Side chain replacements in a minibinder against a short-chain dehydrogenase/reductase

The target was a short-chain dehydrogenase/reductase from Actinomycetes.

Target sequence: MGVLLAEKMRAQGFGQIIAMSSAAGERVRRANFVYGSTKAGLDGFYLGLSEALREYGVRVLVIRPGQVRTRMSAHLKEAPLTVDKEYVANLAVTASAKGKELVWAPAAFRYVMMVLRHIPRSIFRKLPI

Starting binder: QPHFEFYRFKDGNQILIYDDGSGIFNFPKPASEEFKKELEELKEKKRDKFDGVIKEDKNGRLFLFFFPLQ

Predicted complex (target, then binder):
Amino acid sequence: MGVLLAEKMRAQGFGQIIAMSSAAGERVRRANFVYGSTKAGLDGFYLGLSEALREYGVRVLVIRPGQVRTRMSAHLKEAPLTVDKEYVANLAVTASAKGKELVWAPAAFRYVMMVLRHIPRSIFRKLPI
Amino acid sequence: QPHFEFYRFKDGNQILIYDDGSGIFNFPKPASEEFKKELEELKEKKRDKFDGVIKEDKNGRLFLFFFPLQ
């Protein structure tokens, strides 16, 4: 999908890929497993692509947001750690300028998902999701 | 089949945008006023499917991010 453009950037020796992943892909839940599995796949692909392109001067930044507030969702109840689109955009630009390869939006979600990934399956299936 | 749109601008800036909001950016030049106007037009053109956000970095490069409304 992005492979053809990545090869073009590799040949020219520069480029920036900013990939929108999701915290949902870090532990896939039954309520959103199609979305979660898709994001887990994209996340792994872009992290691998980052390693493959490093020596060619092409950088890949993967962003893992939680839920992002939009015009269509502004009237709905928000999940914990929901972020504004402005926050995510600013984070992407700042992290790209610093040469980062992976960021969480918000940063605390790294810890949240670290905990969630270690919950045994038998307990995880009982969580309200 | 992946859904994406590719945009090439006269000043050499390029944007490829996927329907998940991901982008590939190839910005050989700082943004011109013409490029800024073109980004605003693209943001408006896609408003039915996306919330768009335009950001400028400290080097004068402009980025356009799309967040799906659904």

All structures and outcomes here were computed, so any change in binding is a prediction rather than a measurement.

The first candidate put P2E+F25Y+K55D+F67I into the binder and ranked lower than the starting design, which served as the reference. Binder K55, on strand 4, had formed a salt bridge with target E86, something aspartate could not do. On strand 5, F67 had rested against target V68, K85 and V88, while the smaller isoleucine reached only V68. Y25, on strand 3, lost the backbone hydrogen bond to target Q16, and E2 only grazed target M1. Any of the losses could have contributed.

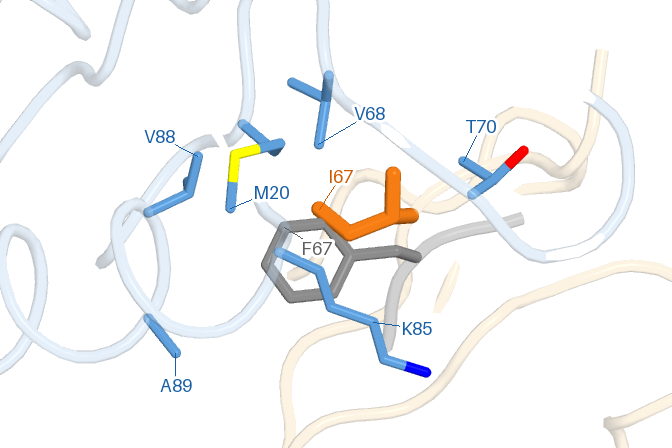
Binder F67I near target V68, K85 and V88, with the old side chain in gray, the new one in orange and target residues in blue. Throughout, dashed lines are the polar contacts of just the one model drawn; the text goes by what most predictions agree on, which may be fewer bonds.

Y18F+N26V+V53T+L69Q was disfavored by the calculation. Without its hydroxyl, binder residue 18 gave up a hydrogen bond to the target G2 backbone and lay against target Y46. V26 met target L5 and M9, while T53 and Q69 hydrogen-bonded to target E86 and the target M72 backbone, respectively. These gains may have been outweighed on strand 3, where binder G23 lost its backbone pairing with target I18.

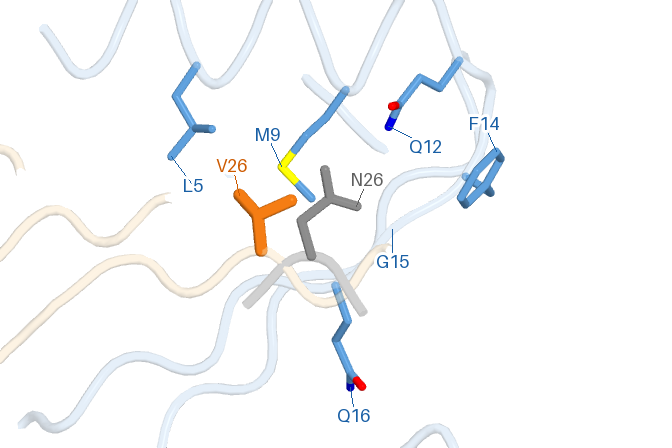
Binder N26V beside target L5, M9, Q12 and F14.

L16A+S22R+F50A+F67N ranked far lower than the reference. No reliable binding arrangement emerged, so there were no new contacts to interpret. The replacements removed hydrophobic side chains, including L16, which had touched target L5, and F67 at target V68, K85 and V88. They also put a long, charged arginine where a small serine had bonded to the target M20 backbone.

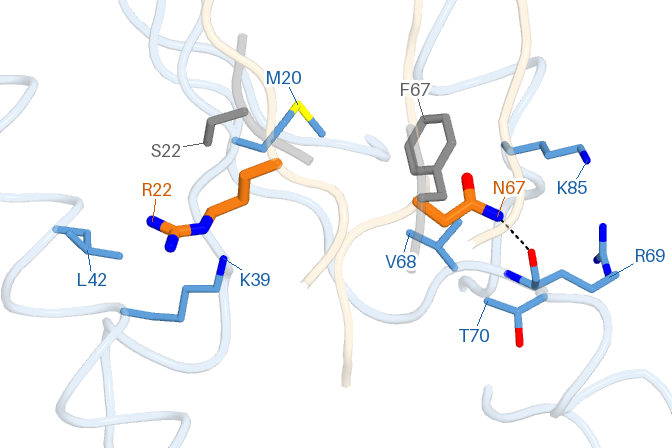
Binder F67N and S22R with target M20, K39, L42, V68 and K85.

S22Y+F25K+P68E+L69V was predicted to be deleterious. Y22 leaned on target M20 instead of hydrogen-bonding to its backbone, and K25 met target M9 instead of Q16 and I18. In the terminal loop, V69 kept target M72 but lost target R71, while residue 68 stayed peripheral. The binder shifted, and its backbone bonds to target Q16 and I18 both disappeared, suggesting that strand 3 no longer lined up with the target strand.

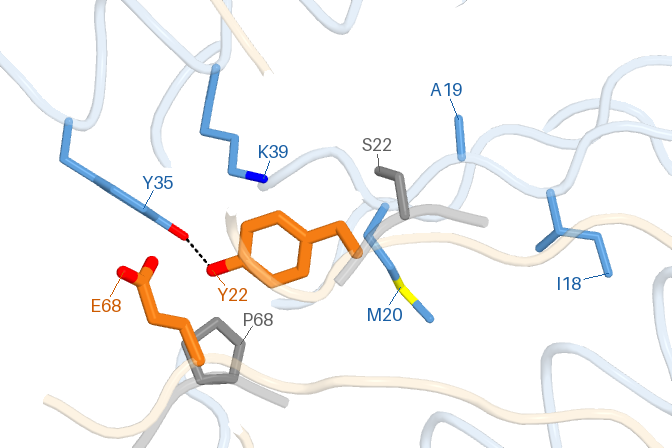
Binder S22Y and P68E, shown with target I18, A19, M20, Y35 and K39.

L16E+F27Q ranked far higher and became the reference. On strand 2, E16 preserved leucine's contact with target L5 and added a hydrogen bond to the backbone of target G2. Glutamate plausibly suited this spot because its methylene groups can pack while its carboxylate accepts a bond from an exposed amide at the start of a helix. Q27 only brushed target F14. Elsewhere, binder Q14 and N26 gained contact with target L5, and binder R8 no longer sat near the like charge of target K8. Neither replacement was tested alone, so the credit belongs to the pair.

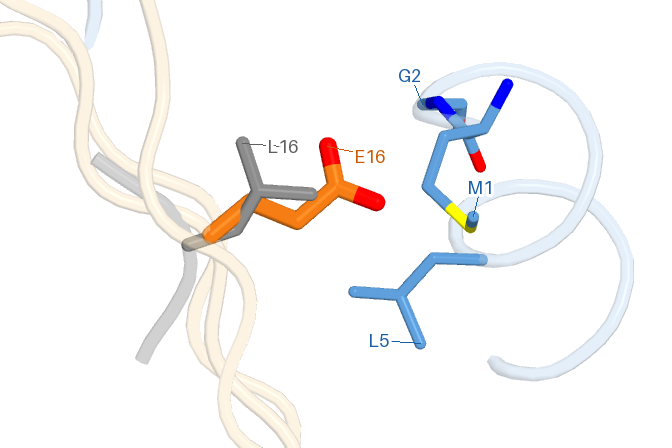
Binder L16E next to target M1, G2 and L5.

The calculation disfavored F4A+G23Y+K55E+D57L. Reversing the charge at binder position 55 removed the salt bridge with target E86, although packing on target A89 and V93 survived. Y23 kept the backbone bond to target I18 and reached target M20, L57 settled on target V93, and A4 lost a marginal contact with target M1. The added packing apparently did not make up for the missing salt bridge or for binder Q14 losing target L5 and K8.

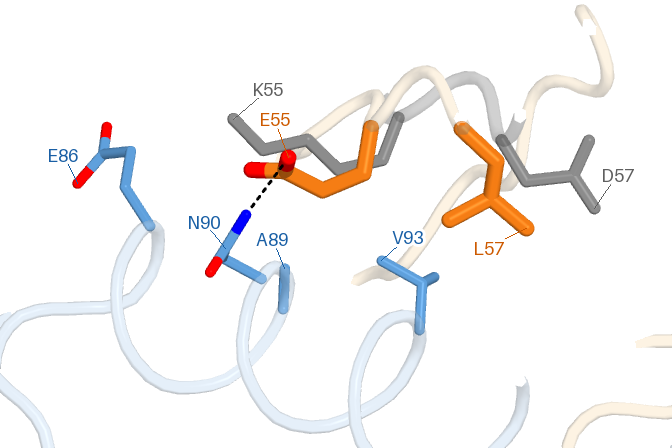
Binder K55E and D57L alongside target E86, A89, N90 and V93.

I17V+G23V+F25L+G60K was predicted to be beneficial, and all four replacements were carried forward. V23 and L25 maintained the backbone bonds to target I18 and Q16, respectively, though L25 lacked phenylalanine's packing on target I18. Binder residues 17 and 60 had no lasting target contact before or after. The contacts did not explain the gain. One possibility is that valine, which favors strands much more than glycine does, steadied strand 3.

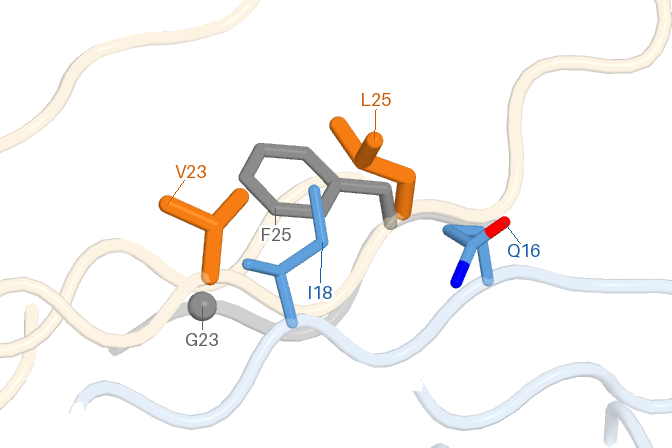
Binder F25L and G23V with target Q16 and I18.

Q14L+L25A+K55N+F67M ranked far below this new reference, and the binder could not be placed on the target with confidence. The original side chains had served several patches: Q14 at target L5, L25 at target Q16, K55 at target E86, and F67 at target V68, K85 and V88. Disturbing them together may have left too little to define the fit.

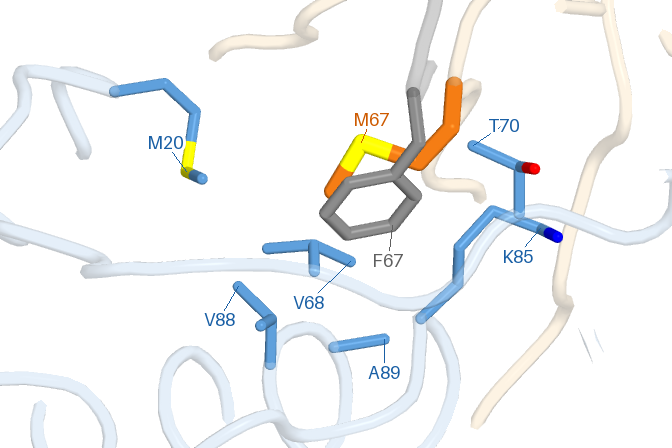
Binder F67M among target M20, V68, T70, K85, V88 and A89.

With F63M+F67Y, the design ranked lower. Locally little was lost, as M63 still touched target I18 and V93, and Y67 kept phenylalanine's partners while adding a hydrogen bond to the target K85 backbone. On strand 3, however, binder S22 and V23 lost their bonds to the backbone of target M20 and I18. Accommodating the changes on strand 5 may have strained that pairing.

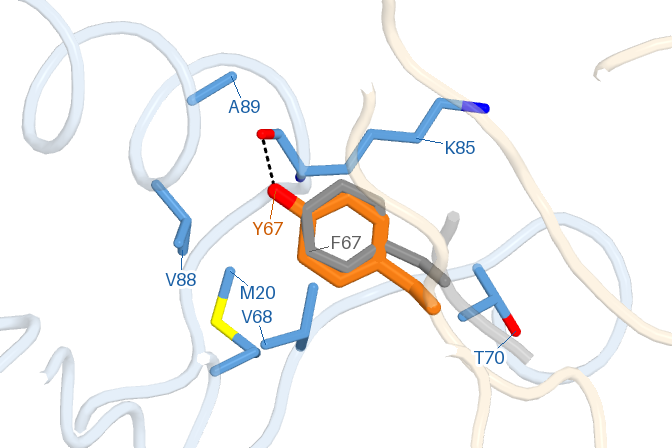
Binder F67Y surrounded by target V68, T70, K85 and V88.

E16M+D20E+L25Y+L69M was strongly disfavored by the calculation. M16 lay on target M1 and G2 instead of L5, and it had no carboxylate to offer the start of that helix. Y25 made only glancing contacts and lost the backbone bond to target Q16. Those two changes seemed the likelier causes, since E20 gained packing on target Y35 and K39, and M69 retained target R71 and M72.

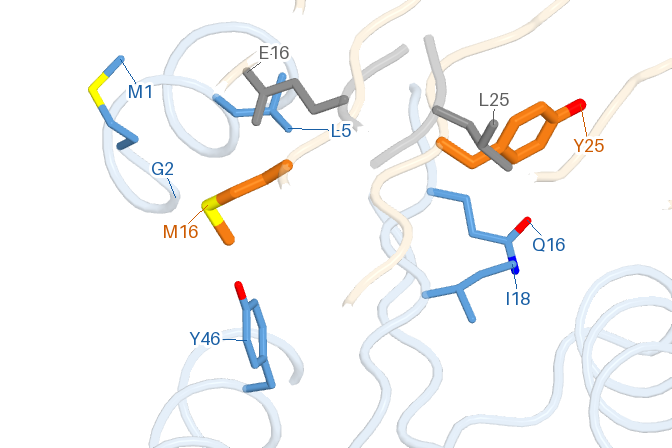
Binder L25Y and E16M with target M1, G2, L5, Q16 and I18.

D51F+D57F+F67L+L69Y was predicted to be highly deleterious. Binder D51, on strand 4, had formed salt bridges with target R71 and K85 and a hydrogen bond to the R71 backbone. Phenylalanine could supply none of these and sat against target E86 and A89 instead, while binder K55 lost its salt bridge too. F57 found target A97, L67 traded target V68 for M20, and Y69 traded target M72 for K85. Hydrophobic contact appeared to be a poor substitute for the charged network.

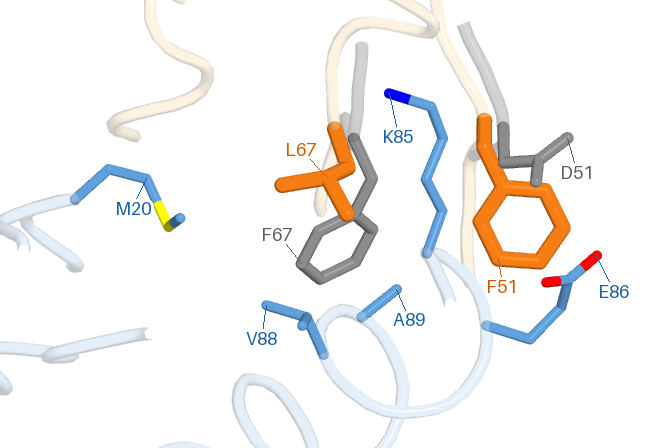
Binder F67L and D51F, with the old binder laid onto the new pose, near target M20, K85, E86, V88 and A89.

F65V+F67L ranked lower than the reference. Binder F65 had spanned target I18, A89 and A92, whereas valine reached only A89. L67 held on to target V68, K85 and V88. Binder L25 also lost its backbone bond and packing with target Q16, so the smaller side chains may have both underfilled this surface and unsettled strand 3.

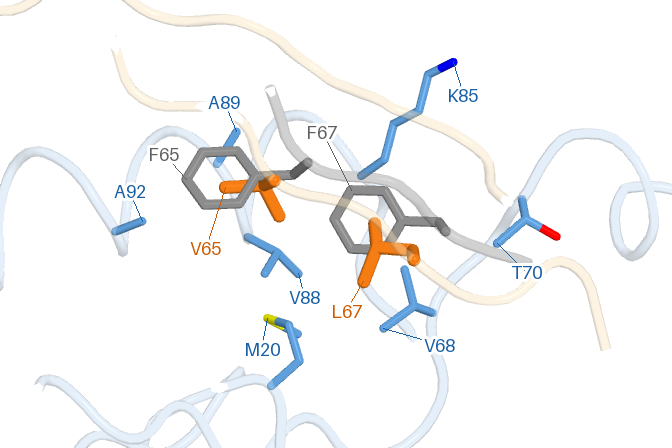
Binder F67L and F65V facing target V68, K85, V88, A89 and A92.

At the same positions, F65M+F67N ranked far lower. M65 kept target A89 and A92 but exchanged target I18 for M20, and N67 touched only target V68. Binder S22 and V23 lost their bonds to the target backbone. A small polar amide in a largely hydrophobic site could explain the steeper drop than with leucine, although position 65 differed as well.

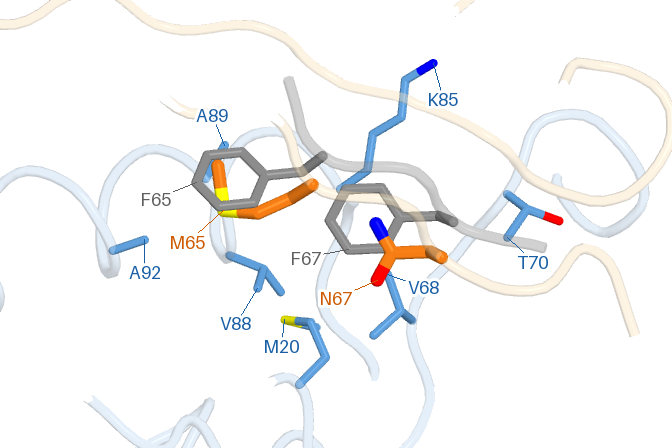
Binder F65M and F67N with target M20, V68, V88, A89 and A92.

The calculation favored Y7F+R8E+V23L+K43A, which became the reference. L23 retained the backbone bond to target I18 and, being longer than valine, also packed against that residue. E8 placed a complementary charge near target K8, though the two hardly touched. Binder positions 7 and 43 remained out of steady contact. Binder E16 regained its bond to the target G2 backbone, and binder R61 formed one with target S96. The extra packing was a plausible contributor, but no candidate isolated it.

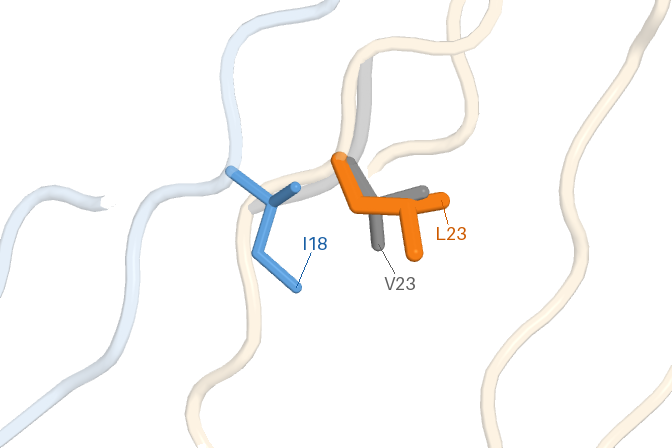
Binder V23L beside target I18.

E16L+S22T+L25F+A43K was predicted to be strongly deleterious. L16 touched target M1 and L5 but lost the hydrogen bond to target G2. T22 packed against target A19 and Y46 in place of serine's bond to the target M20 backbone. F25 stayed paired with target Q16 and contacted target I18, which binder L23 ceased to pack against, perhaps through competition for space. K43 made no steady contact. Here too, exchanging hydrogen bonds for packing went with a lower rank.

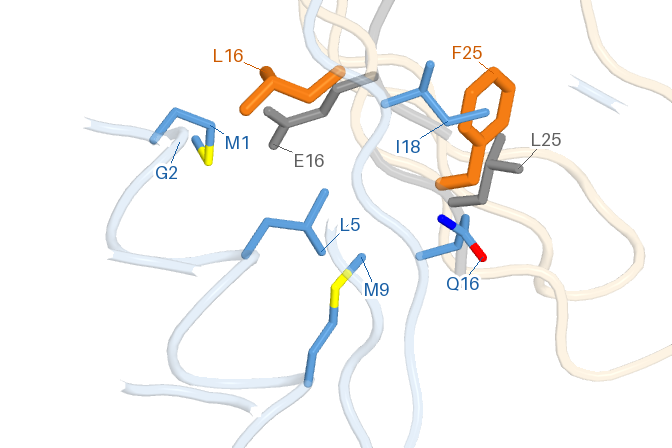
Binder L25F and E16L near target M1, G2, L5, Q16 and I18.

D20E+I24F+L25F+D51N was heavily disfavored by the calculation. Binder I24 had nestled among target G2, L5, M9 and I17, but phenylalanine, possibly too bulky there, merely skimmed the target strand. F25 met target L5 and M9 while keeping its backbone bond to target Q16. The neutral N51 lost both salt bridges and the bond to the target R71 backbone, retaining only packing on target K85. Binder residue 20 remained marginal.

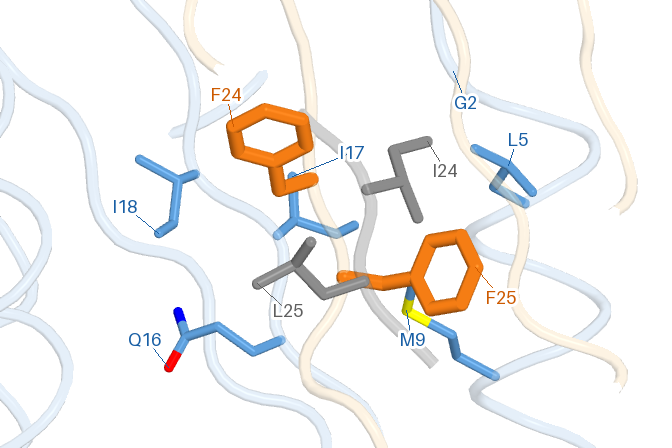
Binder I24F and L25F with target G2, L5, M9, Q16, I17 and I18.

The best design overall carried Y7F+R8E+L16E+I17V+G23L+F25L+F27Q+K43A+G60K. It ranked far higher than the start, and its interface was predicted with confidence.

Final binder: QPHFEFFEFKDGNQIEVYDDGSLILNQPKPASEEFKKELEELAEKKRDKFDGVIKEDKNKRLFLFFFPLQ

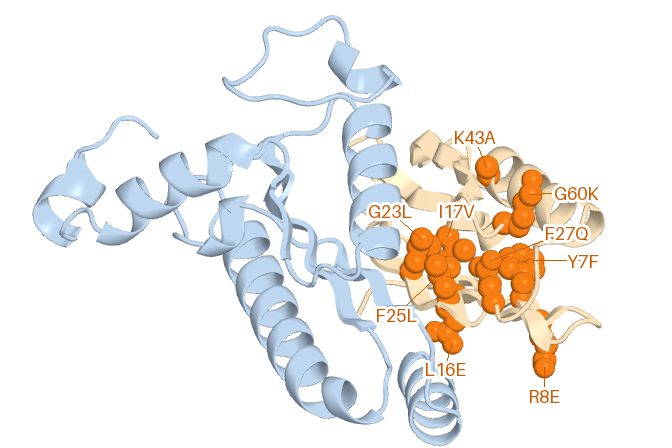
The whole final complex, with the target in pale blue, the binder in pale orange and side chains that differ from the start as orange spheres.

Against this target, the predictions favored a binder whose strand 3 stayed paired with the target backbone, with a small S22 bonding to target M20, and L23 and L25 pairing with target I18 and Q16. Between the leucines, I24 filled the space by target L5, M9 and I17. At the start of the first target helix they favored E16, which offered both packing and a hydrogen bond. On strand 5 they favored phenylalanines at 63, 65 and 67, covering target I18, V68, V88, A89, A92 and V93. Beside these they favored matched charges, with D51 engaging target R71 and K85, and K55 engaging target E86.

Because replacements always came in groups, the preferences at single positions remain inferences. With that limit, the predictions argued against enlarging binder residue 22, placing aromatic rings at 23 to 25, making 16 hydrophobic, shrinking the strand 5 phenylalanines or making 67 polar, and neutralizing or reversing the charges at 51 and 55. New contacts elsewhere did not rescue candidates that lost the strand pairing or these salt bridges.